# Antibody variants against a DUF1902 domain-containing protein

The target, a DUF1902 domain-containing protein: MSVKNRLDRINPPYIVEVICDTENNETWWVGTCDKLRLATEGQTYEELQQRVWEIAPEMHELQGYGKESDNIRISFIQTESHHEHQRLEM

The starting antibody Fv, numbered sequentially along each chain: VH: QVQLQQSGPRLVRPSQTLSLTCAISGDSISESLFYWSWIRQSPSRGLEWLGRTYAKKSGWSDYAVSVKSRITVNPDTSRNQFTLQLNSVTPEDTALYYCARQRGHQAYYGNLFDYWGQGTLVTVSS VL: QSALTQPASVSGSPGQSITISCTGTSSDVGNLRGVSWYQQHPDKAPKVLLYEDSKRASGVSSRFSGSKSGNTASLTISGLQAEDQADYHCSSALNGIQVVFGGGTKLTVL

Here is the predicted structure of the unmutated complex.
Amino acid sequence: MSVKNRLDRINPPYIVEVICDTENNETWWVGTCDKLRLATEGQTYEELQQRVWEIAPEMHELQGYGKESDNIRISFIQTESHHEHQRLEM
Amino acid sequence: QVQLQQSGPRLVRPSQTLSLTCAISGDSISESLFYWSWIRQSPSRGLEWLGRTYAKKSGWSDYAVSVKSRITVNPDTSRNQFTLQLNSVTPEDTALYYCARQRGHQAYYGNLFDYWGQGTLVTVSS
Amino acid sequence: QSALTQPASVSGSPGQSITISCTGTSSDVGNLRGVSWYQQHPDKAPKVLLYEDSKRASGVSSRFSGSKSGNTASLTISGLQAEDQADYHCSSALNGIQVVFGGGTKLTVL
């Protein structure tokens, strides 16, 4: 069992689902985490990640799971199909 | 263009439930990446955010601490609208009520309300 | 009650610049979440002018500018015009969810 798998069992990460959405020639990276009731966005993936890290500790405490200062872990997951991946590279 | 049209009764008795509806045109609540909010205004308290809903995720509503025990905000995706219910009202709930589109997390820094309804003056009186 | 303090009124003459302050705490104005500013003419709904401290909303004149230092945000209106006479409200987020407004400032153009 890998070290990562063991950590996931002891201190499971919050899962942030990532979607890249394009409307009106604007690209938005949207991230959601159901457990934290978190939804945020950025114009780049890096900006999205930064905003998630700014929000998630506060939501962790607000939802009653602990303190804002806790060492929370976050996994960012983006799922693409072969055809979706080909469109994004165009 | 996005427009928000409010409806609901203008007079409510104390202890009853205040109910308002906000109909949306020019945007789809079920496909939108925005929050949908209720805000009220009175001379003594100014503008006061009450709560919001995010229709793309079931059960995603947030409420102001001051009204959290009495308020419900729900989307109605089939009618492209959202509602406010405020229970157990008192005369202190008399205010001009607005619905607004909150660009929410797209403008997380500063909470951007970019489209507003015209307002509904609700009087709570015996 | 209101978490954000604004002056009750300010005044200026056409062509001048005026500044409206919005003071909060490190938990709201002083945090990363940014401040929005709204203009409200009599009997009208508020209209957003600025968001994220200094970004102008679409269609808003460059005469409107914003800044923030510590726990105080400022709206500056340059080249004051008669149609700028209105109420002005600041807004900030608290804890990423709660939205707070200032008490509002009445601008009179003399």
């Amino acid at each position: 069992m890998s070290v990562k798998n063991r950590l996931d069992r002891i201190n499971p990460p919050y899962i942030v689902e990532v979607i890249c959405d394009t409307e009106n020639n604007e690209t938005w990276w949207v991230g959601t985490c159901d457990k934290l009731r978190l939804a945020t966005e950025g114009q780049t993936y890096e900006e999205l990640q930064q905003r998630v890290w700014e929000i998630a500790p506060e939501m962790h405490e607000l939802q009653g799971y602990g303190k804002e200062s806790d060492n929370i872990r976050i996994s960012f997951i983006q799922t693409e199909s072969h055809h979706e991946h080909q469109r994004l590279e165009m | 263009q996005v427009q928000l049209q409010q409806s609901g009764p203008r007079l409510v008795r104390p202890s009853q439930t205040l109910s308002l509806t906000c109909a949306i045109s020019g945007d789809s609540i079920s496909e939108s990446l925005f929050y949908w909010s209720w805000i009220r205004q009175s001379p003594s308290r100014g503008l006061e955010w009450l709560g919001r809903t995010y229709a793309k995720k079931s059960g995603w509503s947030d409420y102001a601490v001051s009204v959290k025990s009495r308020i419900t905000v729900n989307p109605d995706t089939s009618r492209n609208q959202f509602t406010l219910q405020l229970n157990s009202v008192t005369p202190e709930d008399t205010a001009l009520y607005y619905c607004a589109r909150q660009r929410g997390h797209q403008a997380y820094y500063g909470n951007l309300f970019d489209y507003w309804g015209q307002g509904t003056l609700v009087t709570v009186s015996s | 009650q209101s978490a954000l303090t604004q002056p009750a009124s300010v005044s200026g003459s056409p062509g001048q610049s005026i500044t409206i302050s919005c003071t909060g705490t490190s938990s709201d104005v002083g945090n990363l979440r940014g401040v929005s500013w709204y203009q409200q003419h009599p009997d009208k709904a508020p209209k957003v002018l600025l968001y994220e401290d200094s970004k102008r909303a679409s269609g808003v004149s460059s005469r409107f500018s914003g800044s923030k230092s510590g726990n105080t945000a400022s709206l500056t209106i340059s080249g004051l015009q008669a149609e700028d006479q209105a109420d002005y409200h600041c807004s900030s987020a608290l804890n990423g969810i709660q939205v707070v407004f200032g008490g509002g400032t009445k601008l009179t153009v003399l």

All structures and outcomes here were predicted by a model, and none was measured in the laboratory.

## 1. Heavy-chain S61Y

Heavy-chain S61, in CDR-H2, made a backbone hydrogen bond with target R37. The S61Y variant was compared with the starting design, and its predicted binding was judged equivalent.

The tyrosine could not be placed reliably. A backbone bond need not depend on the side chain, which may explain the tolerance. Serine stayed.

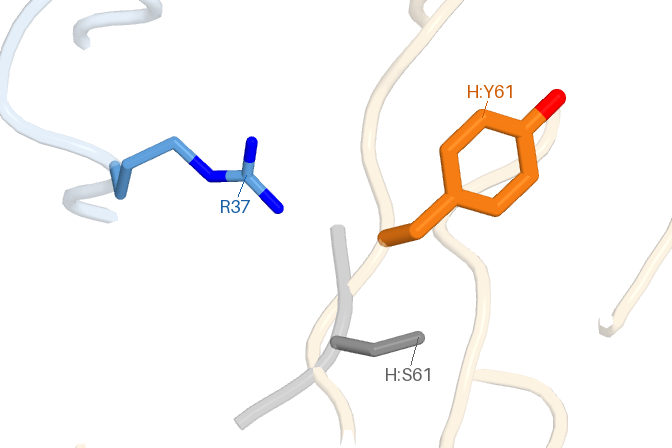
Heavy-chain S61Y beside target R37, with the old side chain in gray, the new one in orange and the target in blue. Dashes in these pictures mark polar contacts in a single prediction; the text counts only contacts that most of the models share.

## 2. Heavy-chain Q106Y

In CDR-H3, heavy-chain Q106 only grazed target E41. The predicted affinity with Q106Y roughly equalled that of the starting design.

The tyrosine found no lasting partner, although heavy-chain H105 gained a hydrogen bond to the backbone of target R37. Giving up so marginal a contact probably cost little. The change was not kept.

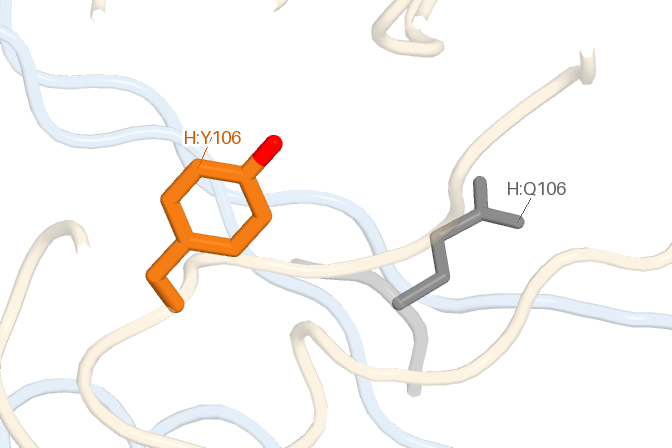
Heavy-chain Q106Y, with the earlier binder superimposed on the new pose and no target residue near enough to show.

## 3. Light-chain N95Y

Light-chain N95, in CDR-L3, lightly brushed target E58 and L62. Relative to the starting design, N95Y made the modelled interaction weaker.

No dependable pose emerged, so the cause was uncertain, though an aromatic ring may have been too bulky so near the target's helix. Asparagine was retained.

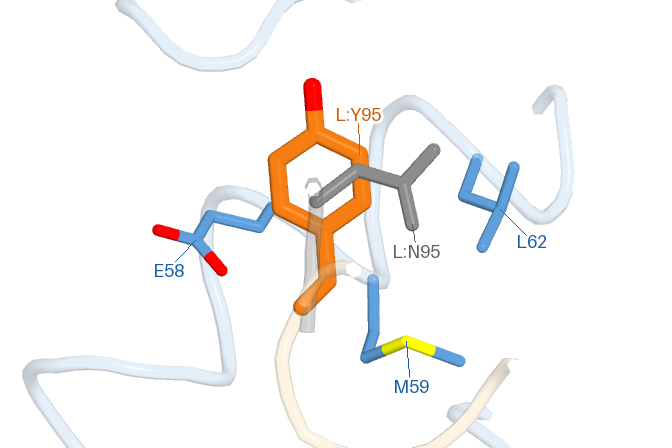
Light-chain N95Y with target E58, M59 and L62.

## 4. Light-chain I97V

Also in CDR-L3, light-chain I97 rested against target M59 and L62. For I97V, the model expected binding to hold.

The smaller valine reached the same hydrophobic residues, which probably explained the tie. Elsewhere, heavy-chain Y35 gained contact with target A39, while light-chain G96 lost its backbone hydrogen bond to target E58. The change was set aside.

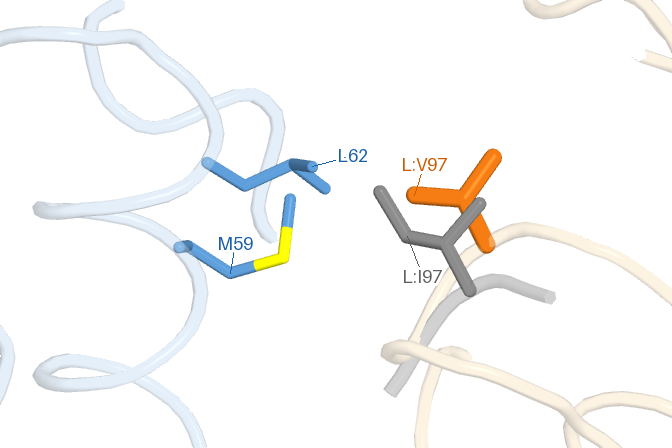
Light-chain I97V with target M59 and L62.

## 5. Heavy-chain A107V

Heavy-chain A107, in CDR-H3, had no persistent contact with the target. In this binder, A107V left predicted binding about the same.

Valine found no partner either. Light-chain G96 lost its bond to target E58, and light-chain I97 left target M59 and L62, so the contacts did not explain the tie. Alanine stayed.

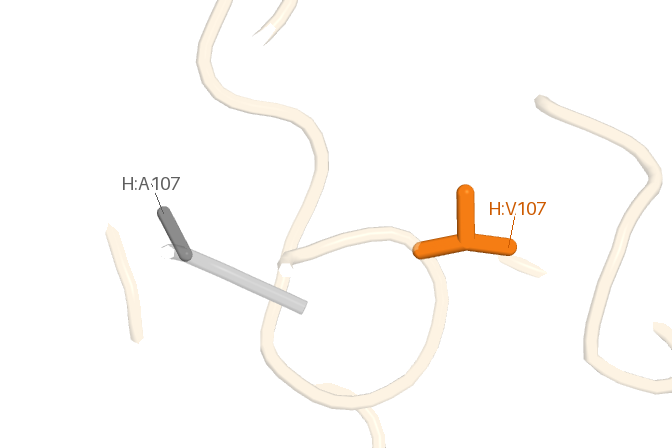
Heavy-chain A107V, with the earlier binder overlaid on the new pose and no target residue within range.

## 6. Heavy-chain K57R, W60I and A107H

In CDR-H2, heavy-chain K57 formed a salt bridge with target D34, and heavy-chain W60 lay across target C33, R37, L38 and A39. Heavy-chain A107 had no steady partner. The variant combining K57R, W60I and A107H was compared with the starting design, and its predicted binding was judged worse.

The new residues could not be positioned with confidence. Isoleucine offers much less surface than tryptophan to lay over a strand, making W60I a plausible but unisolated cause. None of the changes was kept.

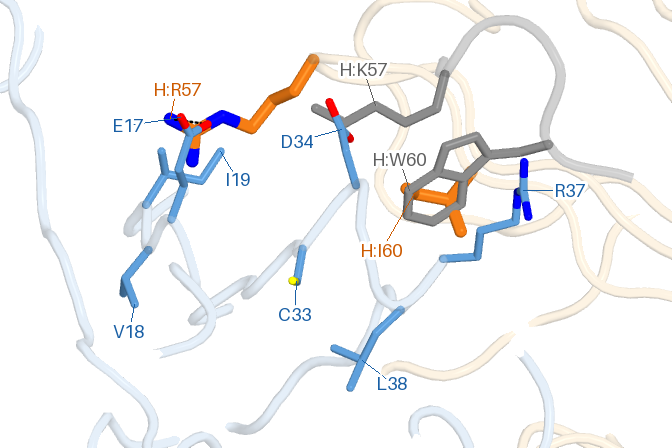
Heavy-chain W60I and K57R among target residues including E17, C33, D34, R37 and L38.

## 7. Light-chain R33A

Light-chain R33, in CDR-L1, formed a salt bridge with E58 on the target's helix. The computed affinity with R33A trailed that of the starting design.

The resulting pose was uncertain, but alanine has neither the charge nor the reach to pair with a glutamate. Loss of the salt bridge was the likely cost, and arginine stayed.

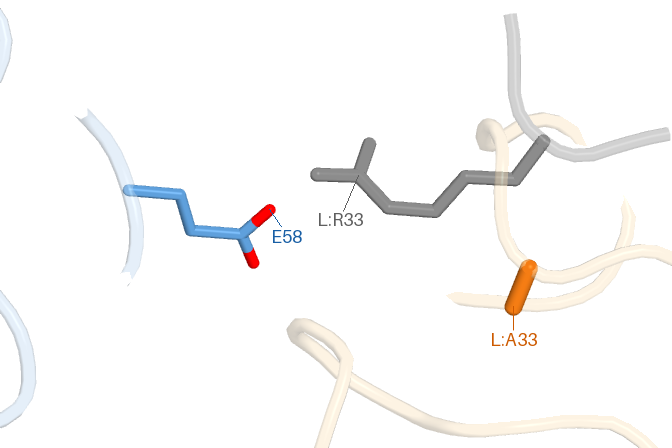
Light-chain R33A with target E58.

## 8. Heavy-chain K57R

This step changed only heavy-chain K57, the salt-bridge partner of target D34. Relative to the starting design, K57R made the predicted interaction neither stronger nor weaker.

Arginine kept that bridge, added another to target E17 and hydrogen-bonded to target T32. Such polar contacts may only have repaid the cost of shedding water. The tie also suggested that the loss in step 6 involved heavy-chain W60I or A107H. Lysine was retained.

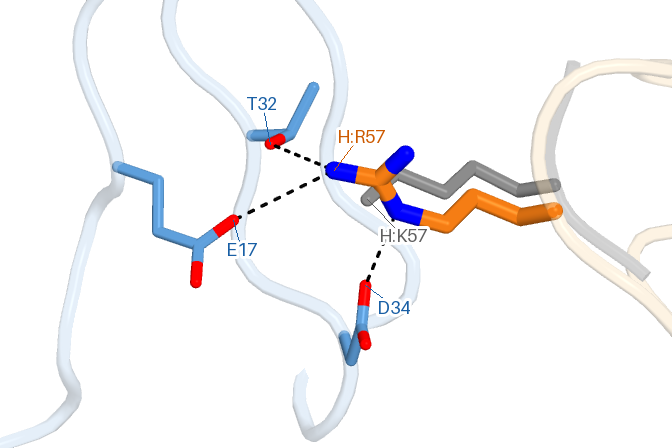
Heavy-chain K57R with target E17, T32 and D34.

## 9. Heavy-chain L33Y

Heavy-chain L33, in CDR-H1, sat against V30 on a target strand. For L33Y, the model expected binding to rise.

Tyrosine still touched target V30 and extended to I19 and D21. Its long, flat side chain probably covered the strand surface more fully than leucine had. This variant became the best design so far.

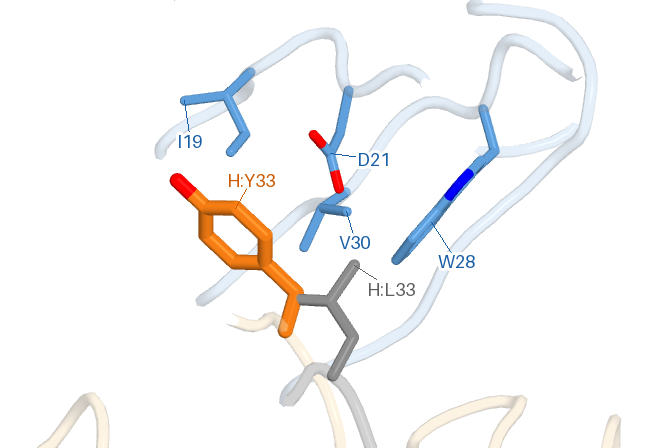
Heavy-chain L33Y with target I19, D21, W28 and V30.

## 10. Heavy-chain H105G

In the best design so far, heavy-chain H105 of CDR-H3 pressed against target W28, A39 and T40. In this binder, H105G greatly boosted predicted binding.

Glycine itself only skimmed target T40, while heavy-chain Y54 gained contact with target T32. Histidine may have been a wedge whose removal let the surfaces settle together, or glycine may have allowed a more favorable backbone shape. A side chain that touches the target does not necessarily help. H105G was carried forward.

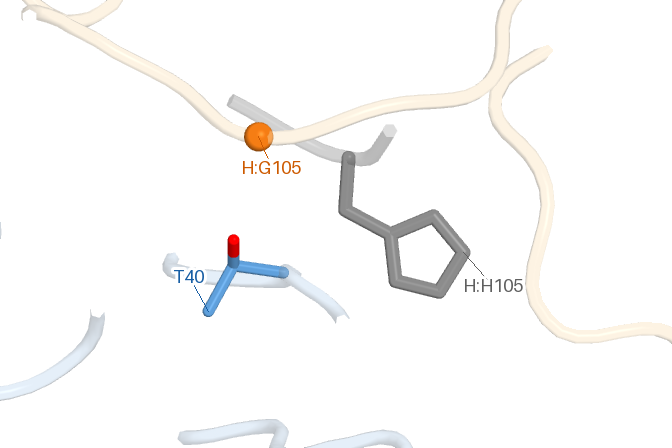
Heavy-chain H105G near target T40, with the earlier binder superimposed on the new pose.

## 11. Heavy-chain G104N and Y109I, light-chain R33N

In CDR-H3, heavy-chain G104 made a backbone hydrogen bond to target E41, while heavy-chain Y109 lay against target R51 and E54 and hydrogen-bonded to the latter. Light-chain R33 paired with target E58. The variant carrying G104N, Y109I and R33N was weighed against the best design so far, and its predicted binding was judged far worse.

Heavy-chain N104 touched target A39, heavy-chain I109 touched target E41, and light-chain N33 had no stable partner. Other losses included a salt bridge between heavy-chain R103 and target E23. Step 7 suggested that removing the light-chain arginine contributed, but the individual costs could not be separated. The variant was dropped.

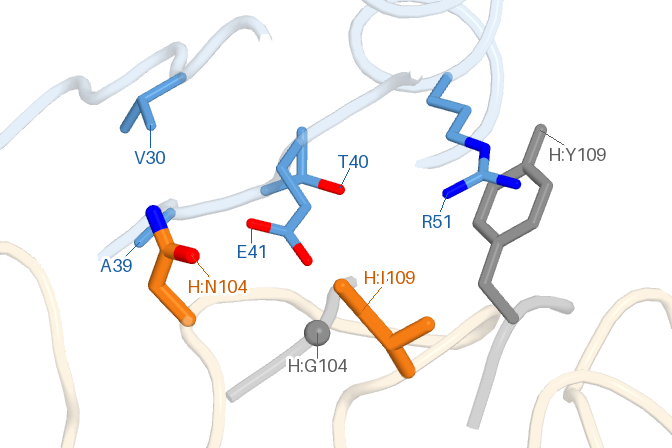
Heavy-chain Y109I and G104N with target V30, A39, T40, E41 and R51, the earlier binder overlaid on the new pose.

## 12. Heavy-chain Y54F, G104P and Y108R

Heavy-chain Y54, in CDR-H2, contacted target T32 and A39. In CDR-H3, heavy-chain G104 bonded through its backbone to target E41, and heavy-chain Y108 leaned on target E54. The predicted affinity conferred by Y54F, G104P and Y108R together exceeded that of the best design so far.

Phenylalanine kept the tyrosine's contacts, proline nestled against target W28, A39, T40 and E41, and arginine formed a salt bridge with target E54. Heavy-chain Y33 and F34 also gained contact with target T32 and W28, respectively. Proline may have stiffened the loop while arginine complemented the acidic helix, but no single change could be credited. All were carried forward.

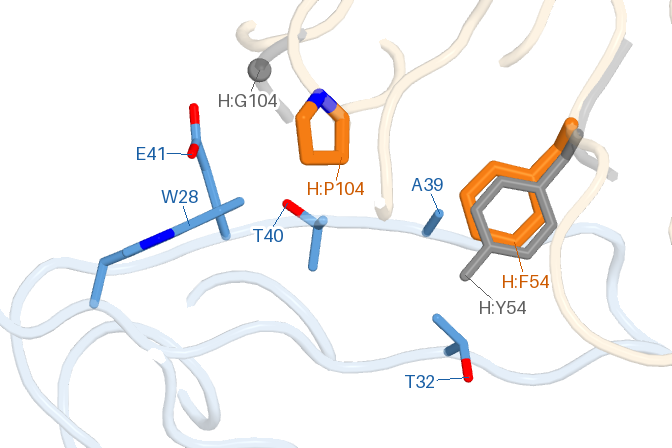
Heavy-chain G104P and Y54F with target W28, T32, A39, T40 and E41.

## 13. Light-chain E52W

Light-chain E52, in CDR-L2, formed a salt bridge with target R51. Relative to the best design so far, E52W left the modelled interaction about as strong.

Tryptophan lay against target R51, and the like-charged light-chain K55 was no longer close to that arginine. Heavy-chain Q106 also reached target M59. Added packing and reduced repulsion may have balanced the lost bridge. Glutamate stayed.

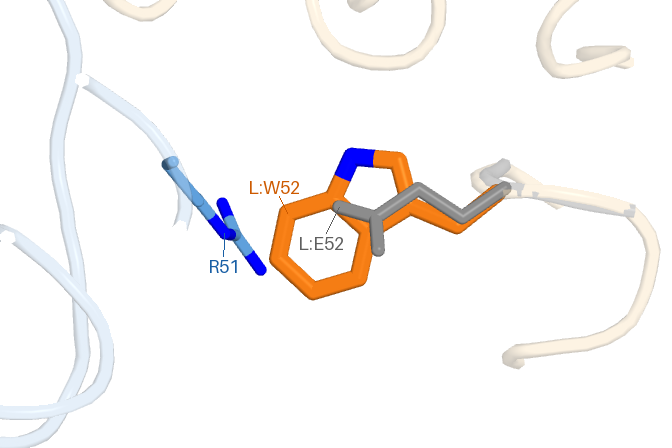
Light-chain E52W with target R51.

## 14. Heavy-chain S58K and R108Y, light-chain G96L

Heavy-chain S58, in CDR-H2, hydrogen-bonded to target D34, and heavy-chain R108 paired with target E54. Light-chain G96, in CDR-L3, made a backbone hydrogen bond to target E58. For S58K, R108Y and G96L together, the model expected binding to fall.

Lysine found no regular partner, tyrosine hydrogen-bonded to target E58, and leucine met target I55, E58 and M59. Contacts shifted along CDR-H2, and heavy-chain R103 lost its bridge to target E23. The lost polar pairings may have outweighed the new contacts, though no change was isolated. None was kept.

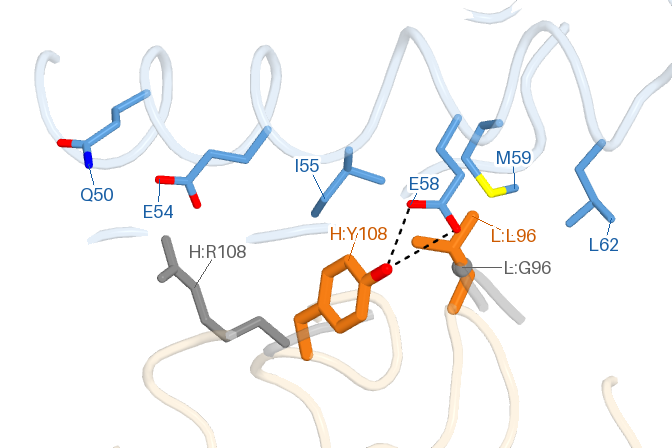
Light-chain G96L and heavy-chain R108Y with target residues including E54, I55, E58 and M59.

## 15. Heavy-chain P104E

Heavy-chain P104 fitted against target W28, A39, T40 and E41. In this binder, P104E reduced predicted binding.

Glutamate gained a salt bridge to target R51 but sat near the negative charge of target E41. Heavy-chain R103 lost contact with target E23 and E41, and heavy-chain G105 lost its backbone-to-backbone hydrogen bond with target A39. Repulsion and a disturbed loop probably cost more than the bridge returned. Proline was retained.

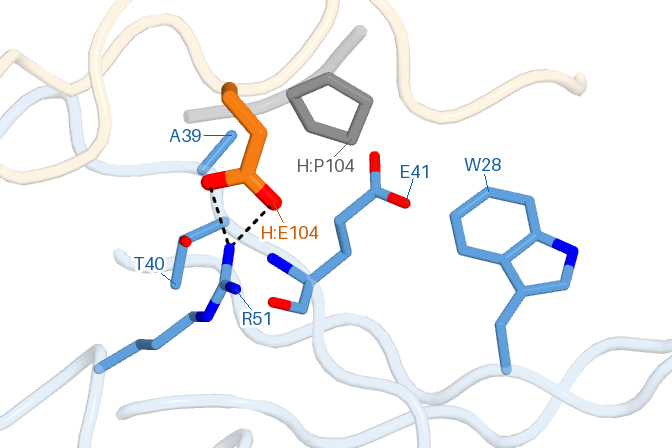
Heavy-chain P104E with target W28, A39, T40, E41 and R51.

## 16. Heavy-chain P104G and A107F, light-chain G96L

Heavy-chain P104 covered target W28 and A39 through E41. Heavy-chain A107 just reached target E58, to which light-chain G96 made its backbone bond. The variant combining P104G, A107F and G96L was compared with the best design so far, and its predicted binding was judged much worse.

Glycine made only glancing contact with target A39 and E41. Phenylalanine settled on target E54 and I55, and leucine on target I55, E58 and M59. As in step 15, the links from heavy-chain R103 to target E23 and from heavy-chain G105 to target A39 disappeared, suggesting that proline had organized the loop. The bulky additions may also have hurt, and the variant was discarded.

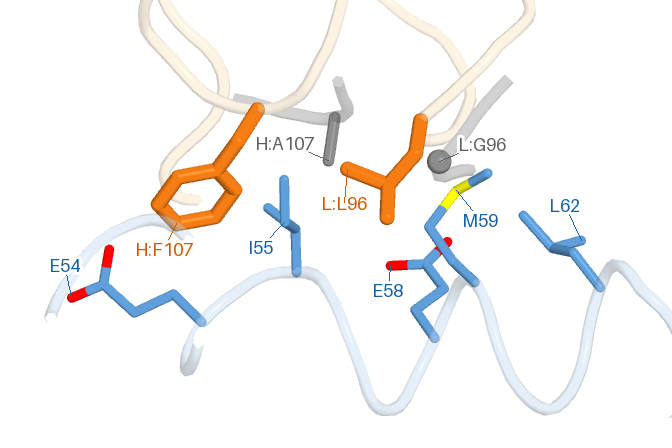
Light-chain G96L and heavy-chain A107F with target E54, I55, E58, M59 and L62.

## The best design and what the predictions favored

The best design overall came from step 12 and carried heavy-chain L33Y, Y54F, G104P, H105G and Y108R. It was predicted to bind far better than the start, with a confidently modelled interface.

Its sequence: VH: QVQLQQSGPRLVRPSQTLSLTCAISGDSISESYFYWSWIRQSPSRGLEWLGRTFAKKSGWSDYAVSVKSRITVNPDTSRNQFTLQLNSVTPEDTALYYCARQRPGQARYGNLFDYWGQGTLVTVSS VL: QSALTQPASVSGSPGQSITISCTGTSSDVGNLRGVSWYQQHPDKAPKVLLYEDSKRASGVSSRFSGSKSGNTASLTISGLQAEDQADYHCSSALNGIQVVFGGGTKLTVL

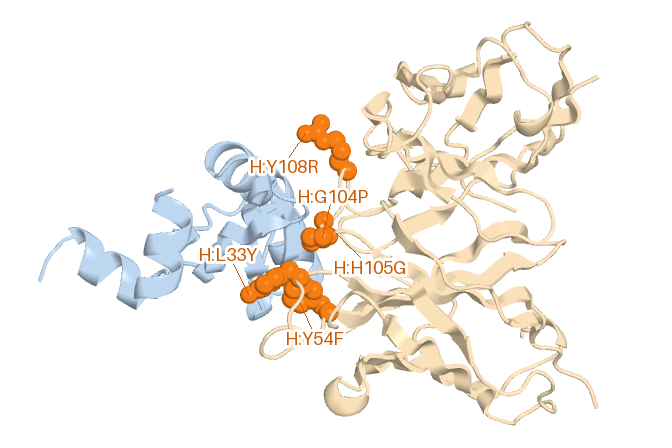
The whole final complex, with the target in pale blue, the binder in pale orange and the side chains that differ from the start as orange spheres.

Against the target's strands, the predictions favored broad aromatic side chains: heavy-chain Y33 over target I19, V30 and T32, heavy-chain F54 over target T32 and A39, and heavy-chain W60 along target R37 to A39. Of these, only Y33 was supported by a single change. In CDR-H3 they favored compact residues, with heavy-chain P104 beside target W28 and heavy-chain G105 bonding backbone to backbone with target A39.

Opposite the target's acidic residues, the favored design placed positive charges. Light-chain R33 paired with target E58, heavy-chain R108 with target E54, and heavy-chain R103 with target E23 and E41. Heavy-chain Y109 lay along the helix at target R51, E54 and I55, while either isoleucine or valine at light-chain position 97 covered target M59 and L62.

The predictions argued against histidine at heavy-chain position 105, glutamate at heavy-chain position 104, tyrosine at light-chain position 95 and removal of light-chain R33. Heavy-chain W60I and Y109I and light-chain G96L were suspect, though tried only in combinations. Overall, the model appeared to favor a close backbone fit and matched charges over simply adding contacts.